Mutating a nanobody against a YCII-related protein

The target is a YCII-related domain-containing protein from Bacteroidota, and the sequence here may be just one domain of it. The site is a short helical stretch that mixes acidic residues, histidines and hydrophobic side chains. Every structure and ranking below comes from a computer prediction, and none has been checked by experiment.

Target sequence: MKQYLITGYDHTDEGALKRRMDVRPHHLDGVHELLANNNYVMGGSILDDAGKMIGSVMVLQFETEEELEAWKKGEIYITAGVWETVDVKPFRVAVSVAM

Starting nanobody: QVQLVESGGGLVQPGGSLRLSCAASGFAEGDFILAAMGWFRQAPGQGLEAVAAISVSGGRTYYADSVKGRFTISRDNSKNTLYLQMNSLRAEDTAVYYCAALRIFTIRGLYIADYWGQGTLVTVSS

Predicted structure:
């Protein structure tokens, strides 16, 4: 499978965190699907110095670029405007530990 | 650590109703909202049966064929509580009912349960 590093940063307005929290359960439903399909490597929230969520990092893997694009079209943090910016880079995990 | 505590079991006549509750605590970030949840049951001398499951958002549910139309799973993420409304109860529903937190629960109904409650007994008898 090809691996990708996805970095999303939230908007900086006063409503940004609420938009994230309102749809986060649906985002996590999507993570369960990715886990079951062996598409999820790791991920989490980017925090500011006060511990507030301001973005996300995800390492995903897919057989094809078409699958990556399909994920992007269905990702609620994209479609509901939680992430202001989304960067996708080809990636390779070098070292990891079991959770 | 994650703790799940069931309540609401008891003795009920056939055709009656019960509502089970499961209070959840100890999830990462202090919130119940991170886990899919399920109800399971074990009758005397039987294996464990998946009864119902609900996704993190509550938008997806699963029911065993034996309970469809009679049982309703729901969750209140603001109260960290999972529910099972059991209507039209039958003798065959007699079992210990367990709440579980699911590491995986998919649209196709695949699930993996990581954390379990102690169970609550439901007896359906005349």
């Amino acid at each position: 499978m090809k691996q990708y590093l996805i970095t999303g940063y939230d908007h900086t307005d006063e409503g940004a965190l609420k938009r994230r929290m309102d749809v986060r359960p649906h985002h996590l439903d999507g993570v369960h699907e990715l886990l079951a399909n062996n598409n999820y490597v790791m991920g989490g929230s980017i925090l500011d110095d006060a511990g507030k969520m301001i973005g996300s990092v995800m390492v995903l893997q897919f057989e094809t670029e078409e699958e990556l694009e399909a994920w992007k079209k269905g990702e609620i943090y994209i479609t509901a405007g939680v992430w202001e910016t989304v960067d996708v880079k080809p990636f390779r995990v070098a070292v990891s530990v079991a959770m | 650590q994650v703790q799940l505590v069931e309540s609401g079991g008891g003795l009920v006549q056939p055709g009656g109703s019960l509502r089970l509750s499961c209070a959840a605590s100890g999830f990462a970030e202090g919130d119940f909202i991170l886990a899919a949840m399920g109800w399971f049951r074990q009758a005397p001398g039987q294996g464990l049966e998946a009864v119902a499951a609900i996704s993190v958002s509550g938008g997806r549910t699963y029911y065993a064929d034996s309970v469809k139309g009679r049982f309703t799973i729901s969750r209140d993420n603001s109260k960290n509580t999972l529910y099972l409304q059991m209507n039209s109860l039958r003798a065959e529903d007699t079992a210990v009912y367990y709440c579980a937190a699911l590491r995986i629960f998919t649209i196709r109904g695949l699930y993996i349960a990581d954390y379990w409650g102690q169970g609550t007994l439901v007896t359906v008898s005349s």

Numbering runs sequentially along each chain, without an antibody scheme. Of the nanobody's binding loops, CDR1 starts at the edge of the site. CDR2 gathers Ser55, Val56 and Ser57 around target Asp29 and pairs Arg60 with target Glu33, while CDR3 runs along target His32, Glu33 and Leu35. Each round mutates the baseline, meaning the best design so far, and is ranked against it.

Round 1 combines p.Leu34Ile and p.Ala36Ser in CDR1, and ranks worse. Binder Leu34 only grazes target Arg24 and Leu28, and binder Ala36 brushes target His32. The variant cannot be placed reliably on the target, so there are no new contacts to show which mutation is responsible.

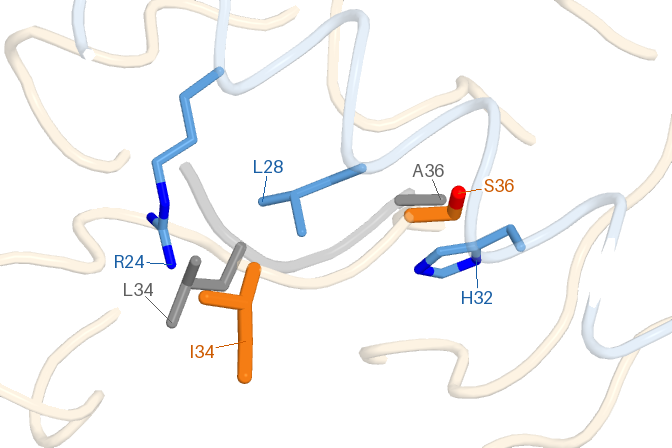
Mutations p.Leu34Ile and p.Ala36Ser, with old side chains in gray, new ones in orange, and target Arg24, Leu28 and His32 in blue. Each close-up shows one of several predicted models, with close polar atoms joined by dashes; the text goes by what most predictions agree on, which may be fewer bonds.

Round 2, p.Leu102His in CDR3, also ranks worse. The leucine has only marginal contact with target His32, yet with a polar ring in its place the modelled complex becomes uncertain. Direct contacts do not explain the loss.

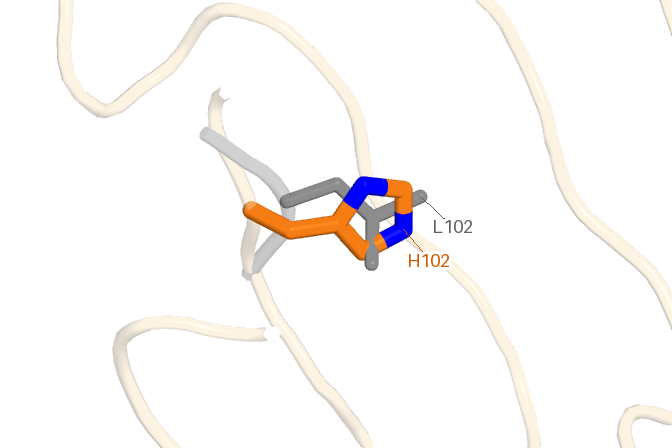
Mutation p.Leu102His, laid onto the baseline's pose, with no target residue near enough to draw.

In round 3, p.Leu34Phe in CDR1 and p.Val56Gly in CDR2 give a worse ranking. Binder Val56 rests against target Pro25 and Leu28 while its backbone hydrogen bonds to target Asp29. Glycine removes that hydrophobic side chain, and phenylalanine adds bulk beside the same target leucine. Either could hurt, but the variant has no dependable placement to inspect.

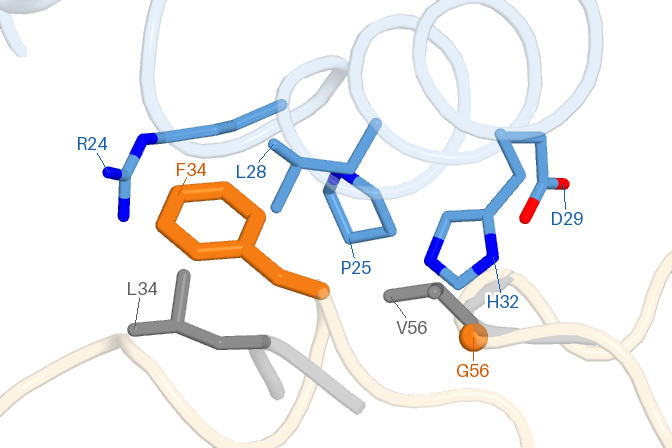
Mutations p.Leu34Phe and p.Val56Gly, laid onto the baseline's pose, with target Arg24, Pro25, Leu28, Asp29 and His32.

Round 4 brings p.Ile107Arg to CDR3, ranks better and becomes the baseline. The isoleucine lies against target Glu33 and hydrogen bonds to it through the backbone. Arginine keeps that bond and adds a salt bridge, an attraction between opposite charges. A positive side chain plausibly suits this acidic neighbor better than a hydrocarbon does. Binder Val56 also gains contact with target His32.

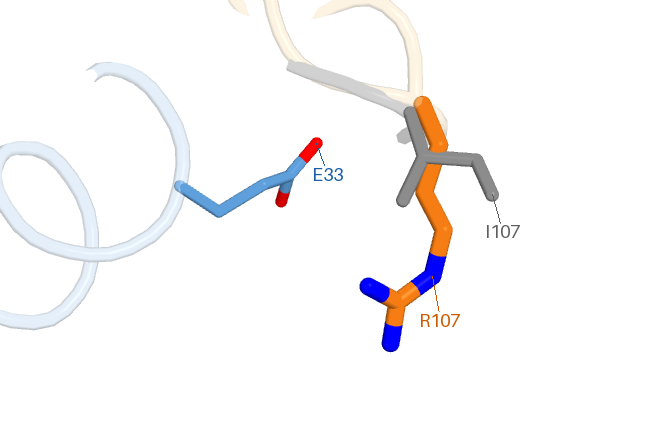
Mutation p.Ile107Arg beside target Glu33.

With p.Ala36Leu in CDR1, round 5 ranks worse. Leucine presses against target His32, which the alanine hardly reaches. However, binder Val56 loses its contact with that histidine, binder Phe105 loses its backbone hydrogen bond to it, and binder Thr106 comes off target Glu33. The extra bulk seems to gain a contact at its neighbors' expense.

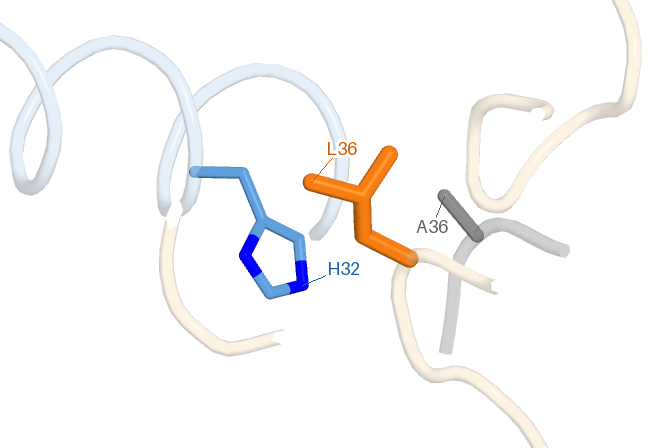
Mutation p.Ala36Leu beside target His32.

Round 6 pairs p.Gly59Ser in CDR2 with p.Arg107Lys in CDR3. It ranks better, and both mutations carry forward. Serine lightly touches target His26 and Asp29, where glycine has no consistent contact, and the starting design's hydrogen bond from binder Ser55 to target Asp29 reappears. Lysine keeps the backbone bond to target Glu33 but drops the salt bridge. That bridge therefore looks dispensable, though neither mutation can take the credit alone.

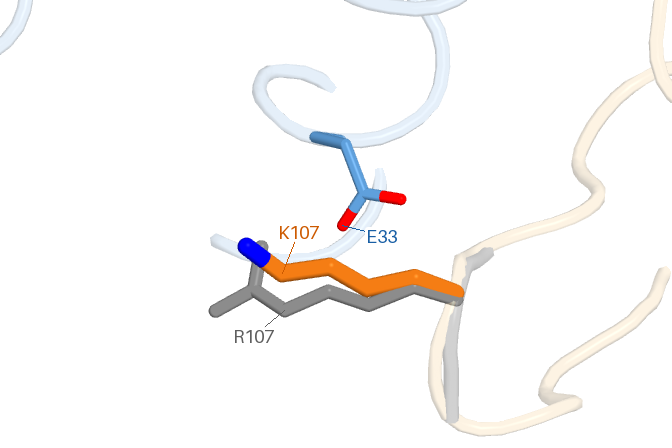
Mutation p.Arg107Lys beside target Glu33.

Round 7, p.Ile104Thr in CDR3, ranks far worse. Isoleucine covers a hydrophobic patch formed by target Leu35 and Ala36, whereas the smaller, polar threonine only skims target His32. Contacts gained elsewhere, including a hydrogen bond from binder Ser59 to target Asp29, do not compensate. Uncovering the patch is the likely cost.

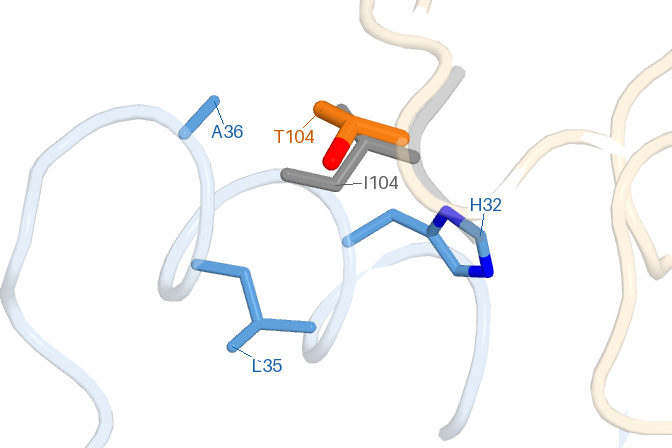
Mutation p.Ile104Thr with target His32, Leu35 and Ala36.

Round 8 makes p.Leu34Ile alone and ranks about the same, so leucine stays. In this baseline the leucine sits against target Arg24 and Leu28, and isoleucine keeps only Leu28. The arginine contact appears to matter little. This also casts suspicion on the serine in round 1, although the baseline has since changed.

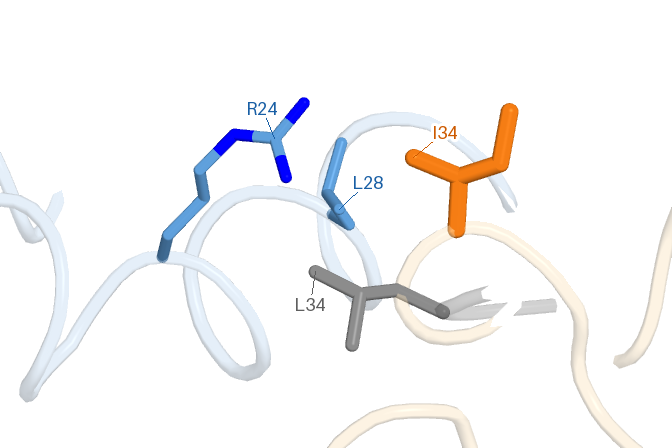
Mutation p.Leu34Ile with target Arg24 and Leu28.

In round 9, p.Ser57Ile in CDR2 ranks far worse. The serine fits against target Pro25 and His26 and hydrogen bonds to target Asp29 through both backbone and side chain. Isoleucine has no hydroxyl to offer the aspartate and needs more room, which may be why no reliable complex emerges.

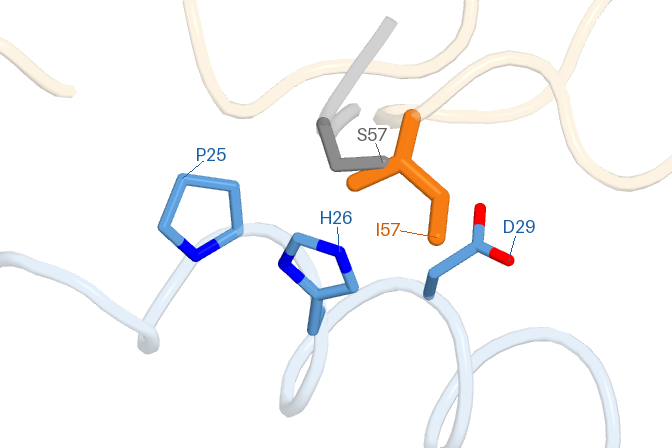
Mutation p.Ser57Ile with target Pro25, His26 and Asp29.

Round 10 joins p.Val56His in CDR2 to p.Thr106Lys in CDR3, and the ranking is far worse. The valine nestles among target Pro25, Leu28 and His32, and the threonine leans on target Glu33. Lysine near a glutamate looks attractive on paper, while histidine may fit the valine's space poorly. With the variant's position uncertain, their effects cannot be separated.

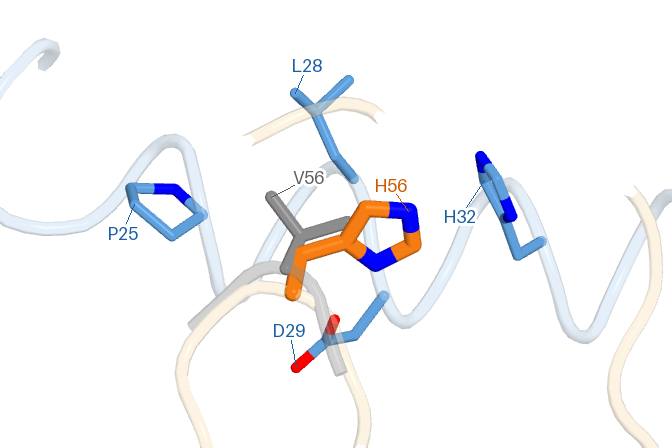
Mutation p.Val56His with target Pro25, Leu28, Asp29 and His32.

Together, p.Ser59Arg in CDR2 and p.Phe105Leu in CDR3 rank worse in round 11. Arginine turns the serine's light touch on target His26 into packing and a hydrogen bond, and leucine preserves the phenylalanine's backbone bond to target His32. Meanwhile binder Ser57 loses contact with target His26, as does binder Leu34 with target Arg24. The arginine may displace its neighbor, or the missing aromatic ring may matter to the shape of CDR3.

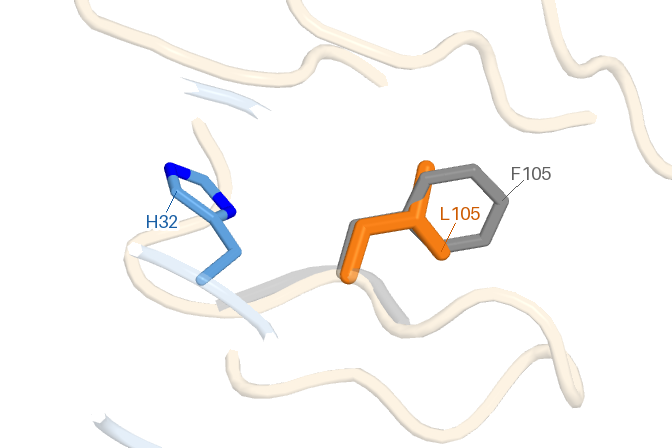
Mutation p.Phe105Leu beside target His32.

Round 12 puts p.Ser55Lys into CDR2 and ranks far worse. Serine hydrogen bonds to target Asp29, and the lysine variant finds no convincing position on the target. Although its charge complements aspartate, lysine is probably too long for a spot where a short hydroxyl already reaches.

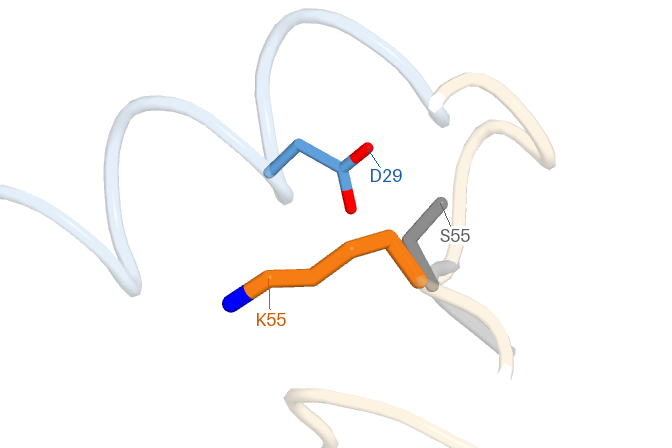
Mutation p.Ser55Lys beside target Asp29.

Round 13, p.Ser57Tyr, likewise ranks far worse. Tyrosine has a hydroxyl, but carries it beyond a large ring, far from where serine's meets target Asp29. As with isoleucine, the complex is uncertain. Both results suggest that the space beside target Pro25 and His26 calls for a small hydrogen bond donor.

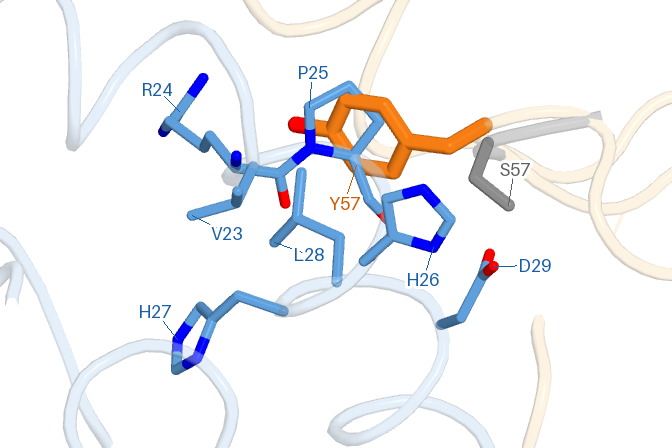
Mutation p.Ser57Tyr, laid onto the baseline's pose, with target residues Val23 through Asp29.

With p.Ala36Tyr in CDR1, round 14 ranks far worse. The ring makes fuller contact with target His32 than alanine does, but binder Ile104 leaves target Leu35 and Ala36, and binder Leu34 leaves target Arg24. As in round 7, a large drop accompanies loss of the hydrophobic patch, here perhaps because the ring wedges the surfaces apart.

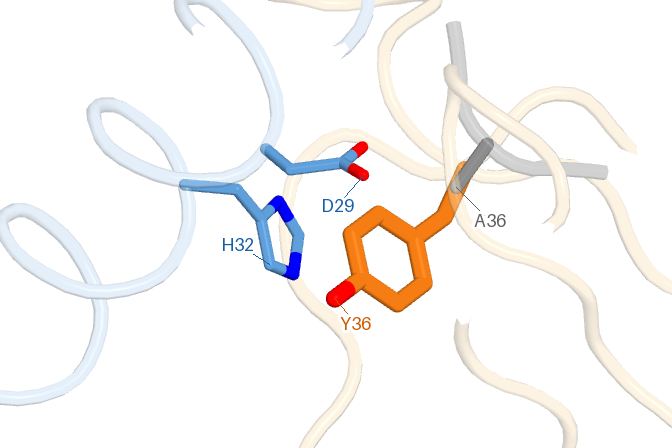
Mutation p.Ala36Tyr with target Asp29 and His32.

Round 15 combines p.Ala36Tyr with p.Val56His and ranks far worse than the baseline. Tyrosine again meets target His32. The new histidine keeps the backbone bond to target Asp29 and lies against it and Leu28, but gives up the valine's contacts with target Pro25 and His32. Binder Arg103 loses its backbone bond to target His32, and binder Thr106 slips off target Glu33. Since tyrosine alone is so costly, the histidine's share is unclear.

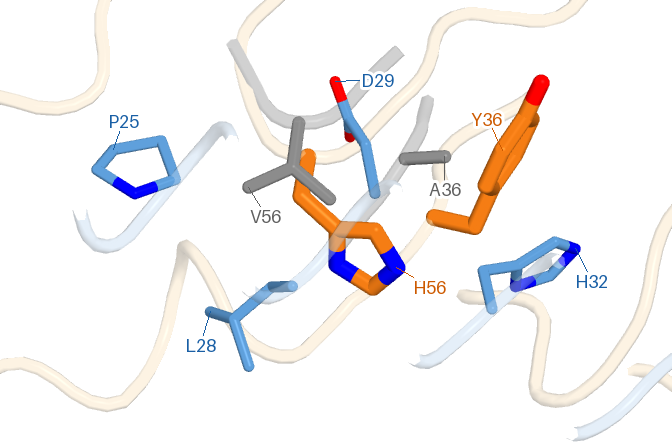
Mutations p.Val56His and p.Ala36Tyr with target Pro25, Leu28, Asp29 and His32.

In round 16, p.Ala36Pro ranks worse. Proline sits more firmly against target His32 than alanine, and binder Leu34 gains a backbone bond to that histidine. As in round 5, though, binder Phe105 loses its own bond there and binder Thr106 loses target Glu33. Even modest added bulk may disturb CDR3, and proline's constrained backbone could contribute.

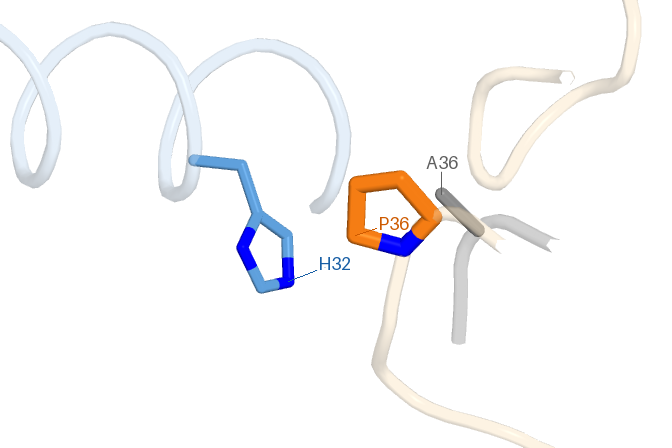
Mutation p.Ala36Pro beside target His32.

Round 17 makes p.Leu34Val and p.Ala36Ser, and the pair ranks worse. Valine keeps the leucine's contact with target Leu28 but not Arg24, while serine adds a hydrogen bond to target His32. Losing the arginine contact is harmless in round 8, so serine is a reasonable suspect despite its new bond, but it is never tested alone.

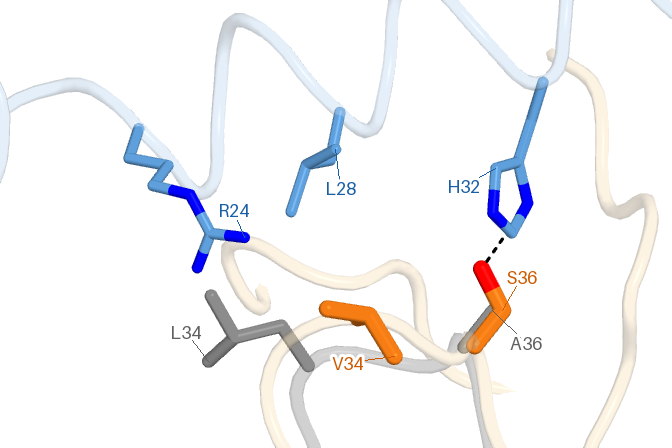
Mutations p.Leu34Val and p.Ala36Ser with target Arg24, Leu28 and His32.

Round 18, p.Ala35Tyr in CDR1, ranks better and becomes the baseline. Alanine has no consistent target contact, and tyrosine only brushes target His32, so the benefit is probably indirect. Binder Ile33 now rests on target Leu28, binder Leu34 trades its contact with target Arg24 for a backbone bond to target His32, and binder Ser59 hydrogen bonds to target Asp29. Those gains also appear in poorer variants, but here the CDR3 contacts stay intact.

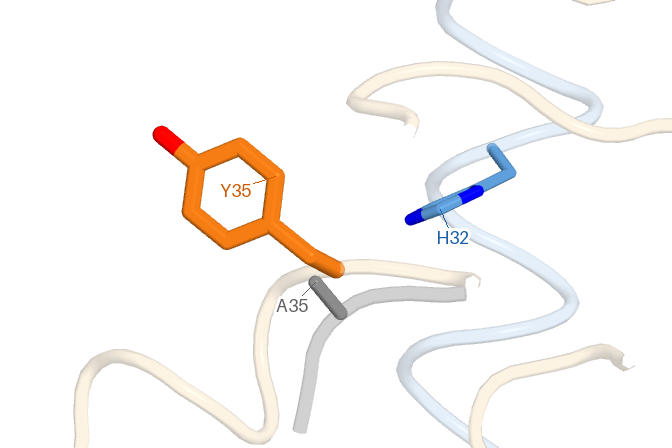
Mutation p.Ala35Tyr beside target His32.

Round 19 introduces p.Leu102Thr in CDR3 and ranks far worse. The leucine still scarcely touches target His32, yet replacing it again leaves the complex uncertain. The contacts give no explanation. Since histidine and threonine are both more polar, the leucine may support the loop through hydrophobic packing within the nanobody.

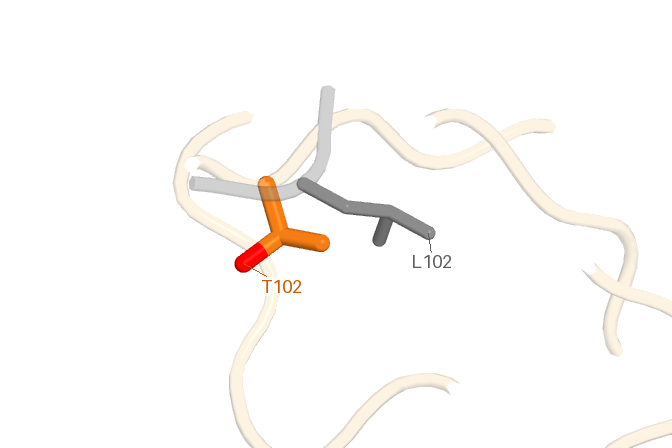
Mutation p.Leu102Thr, with no target residue near enough to draw.

The best design overall is the one from round 18, carrying p.Ala35Tyr, p.Gly59Ser and p.Ile107Lys relative to the start. It ranks far better than the starting nanobody, and its interface is predicted with confidence.

Final nanobody: QVQLVESGGGLVQPGGSLRLSCAASGFAEGDFILYAMGWFRQAPGQGLEAVAAISVSGSRTYYADSVKGRFTISRDNSKNTLYLQMNSLRAEDTAVYYCAALRIFTKRGLYIADYWGQGTLVTVSS

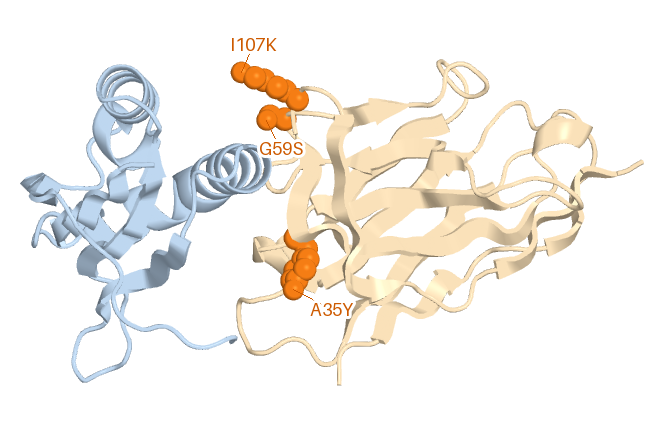
The whole final complex, with the target in pale blue, the binder in pale orange and side chains that differ from the start as orange spheres.

Against this target, the predictions favor small hydrogen bond donors around target Asp29, supplied by binder Ser55, Ser57 and Ser59. They also favor hydrophobic side chains on either side: binder Val56 against target Pro25 and Leu28, binder Ile33 and a leucine or isoleucine at 34 against target Leu28, and binder Ile104 over target Leu35 and Ala36.

Target His32 is best met by backbone hydrogen bonds from binder positions 34, 103 and 105, with a small alanine at binder position 36 and a tyrosine at 35. Near target Glu33, the favored arrangement has a salt bridge from binder Arg60, packing from binder Thr106 and a long, positive residue at binder position 107 that bonds through its backbone.

The predictions argue against long or bulky side chains at binder positions 55 and 57, anything larger than alanine at 36, and polar replacements at 102 or 104. A new contact with the target tends to rank well only when the existing fit of CDR2 and CDR3 survives it.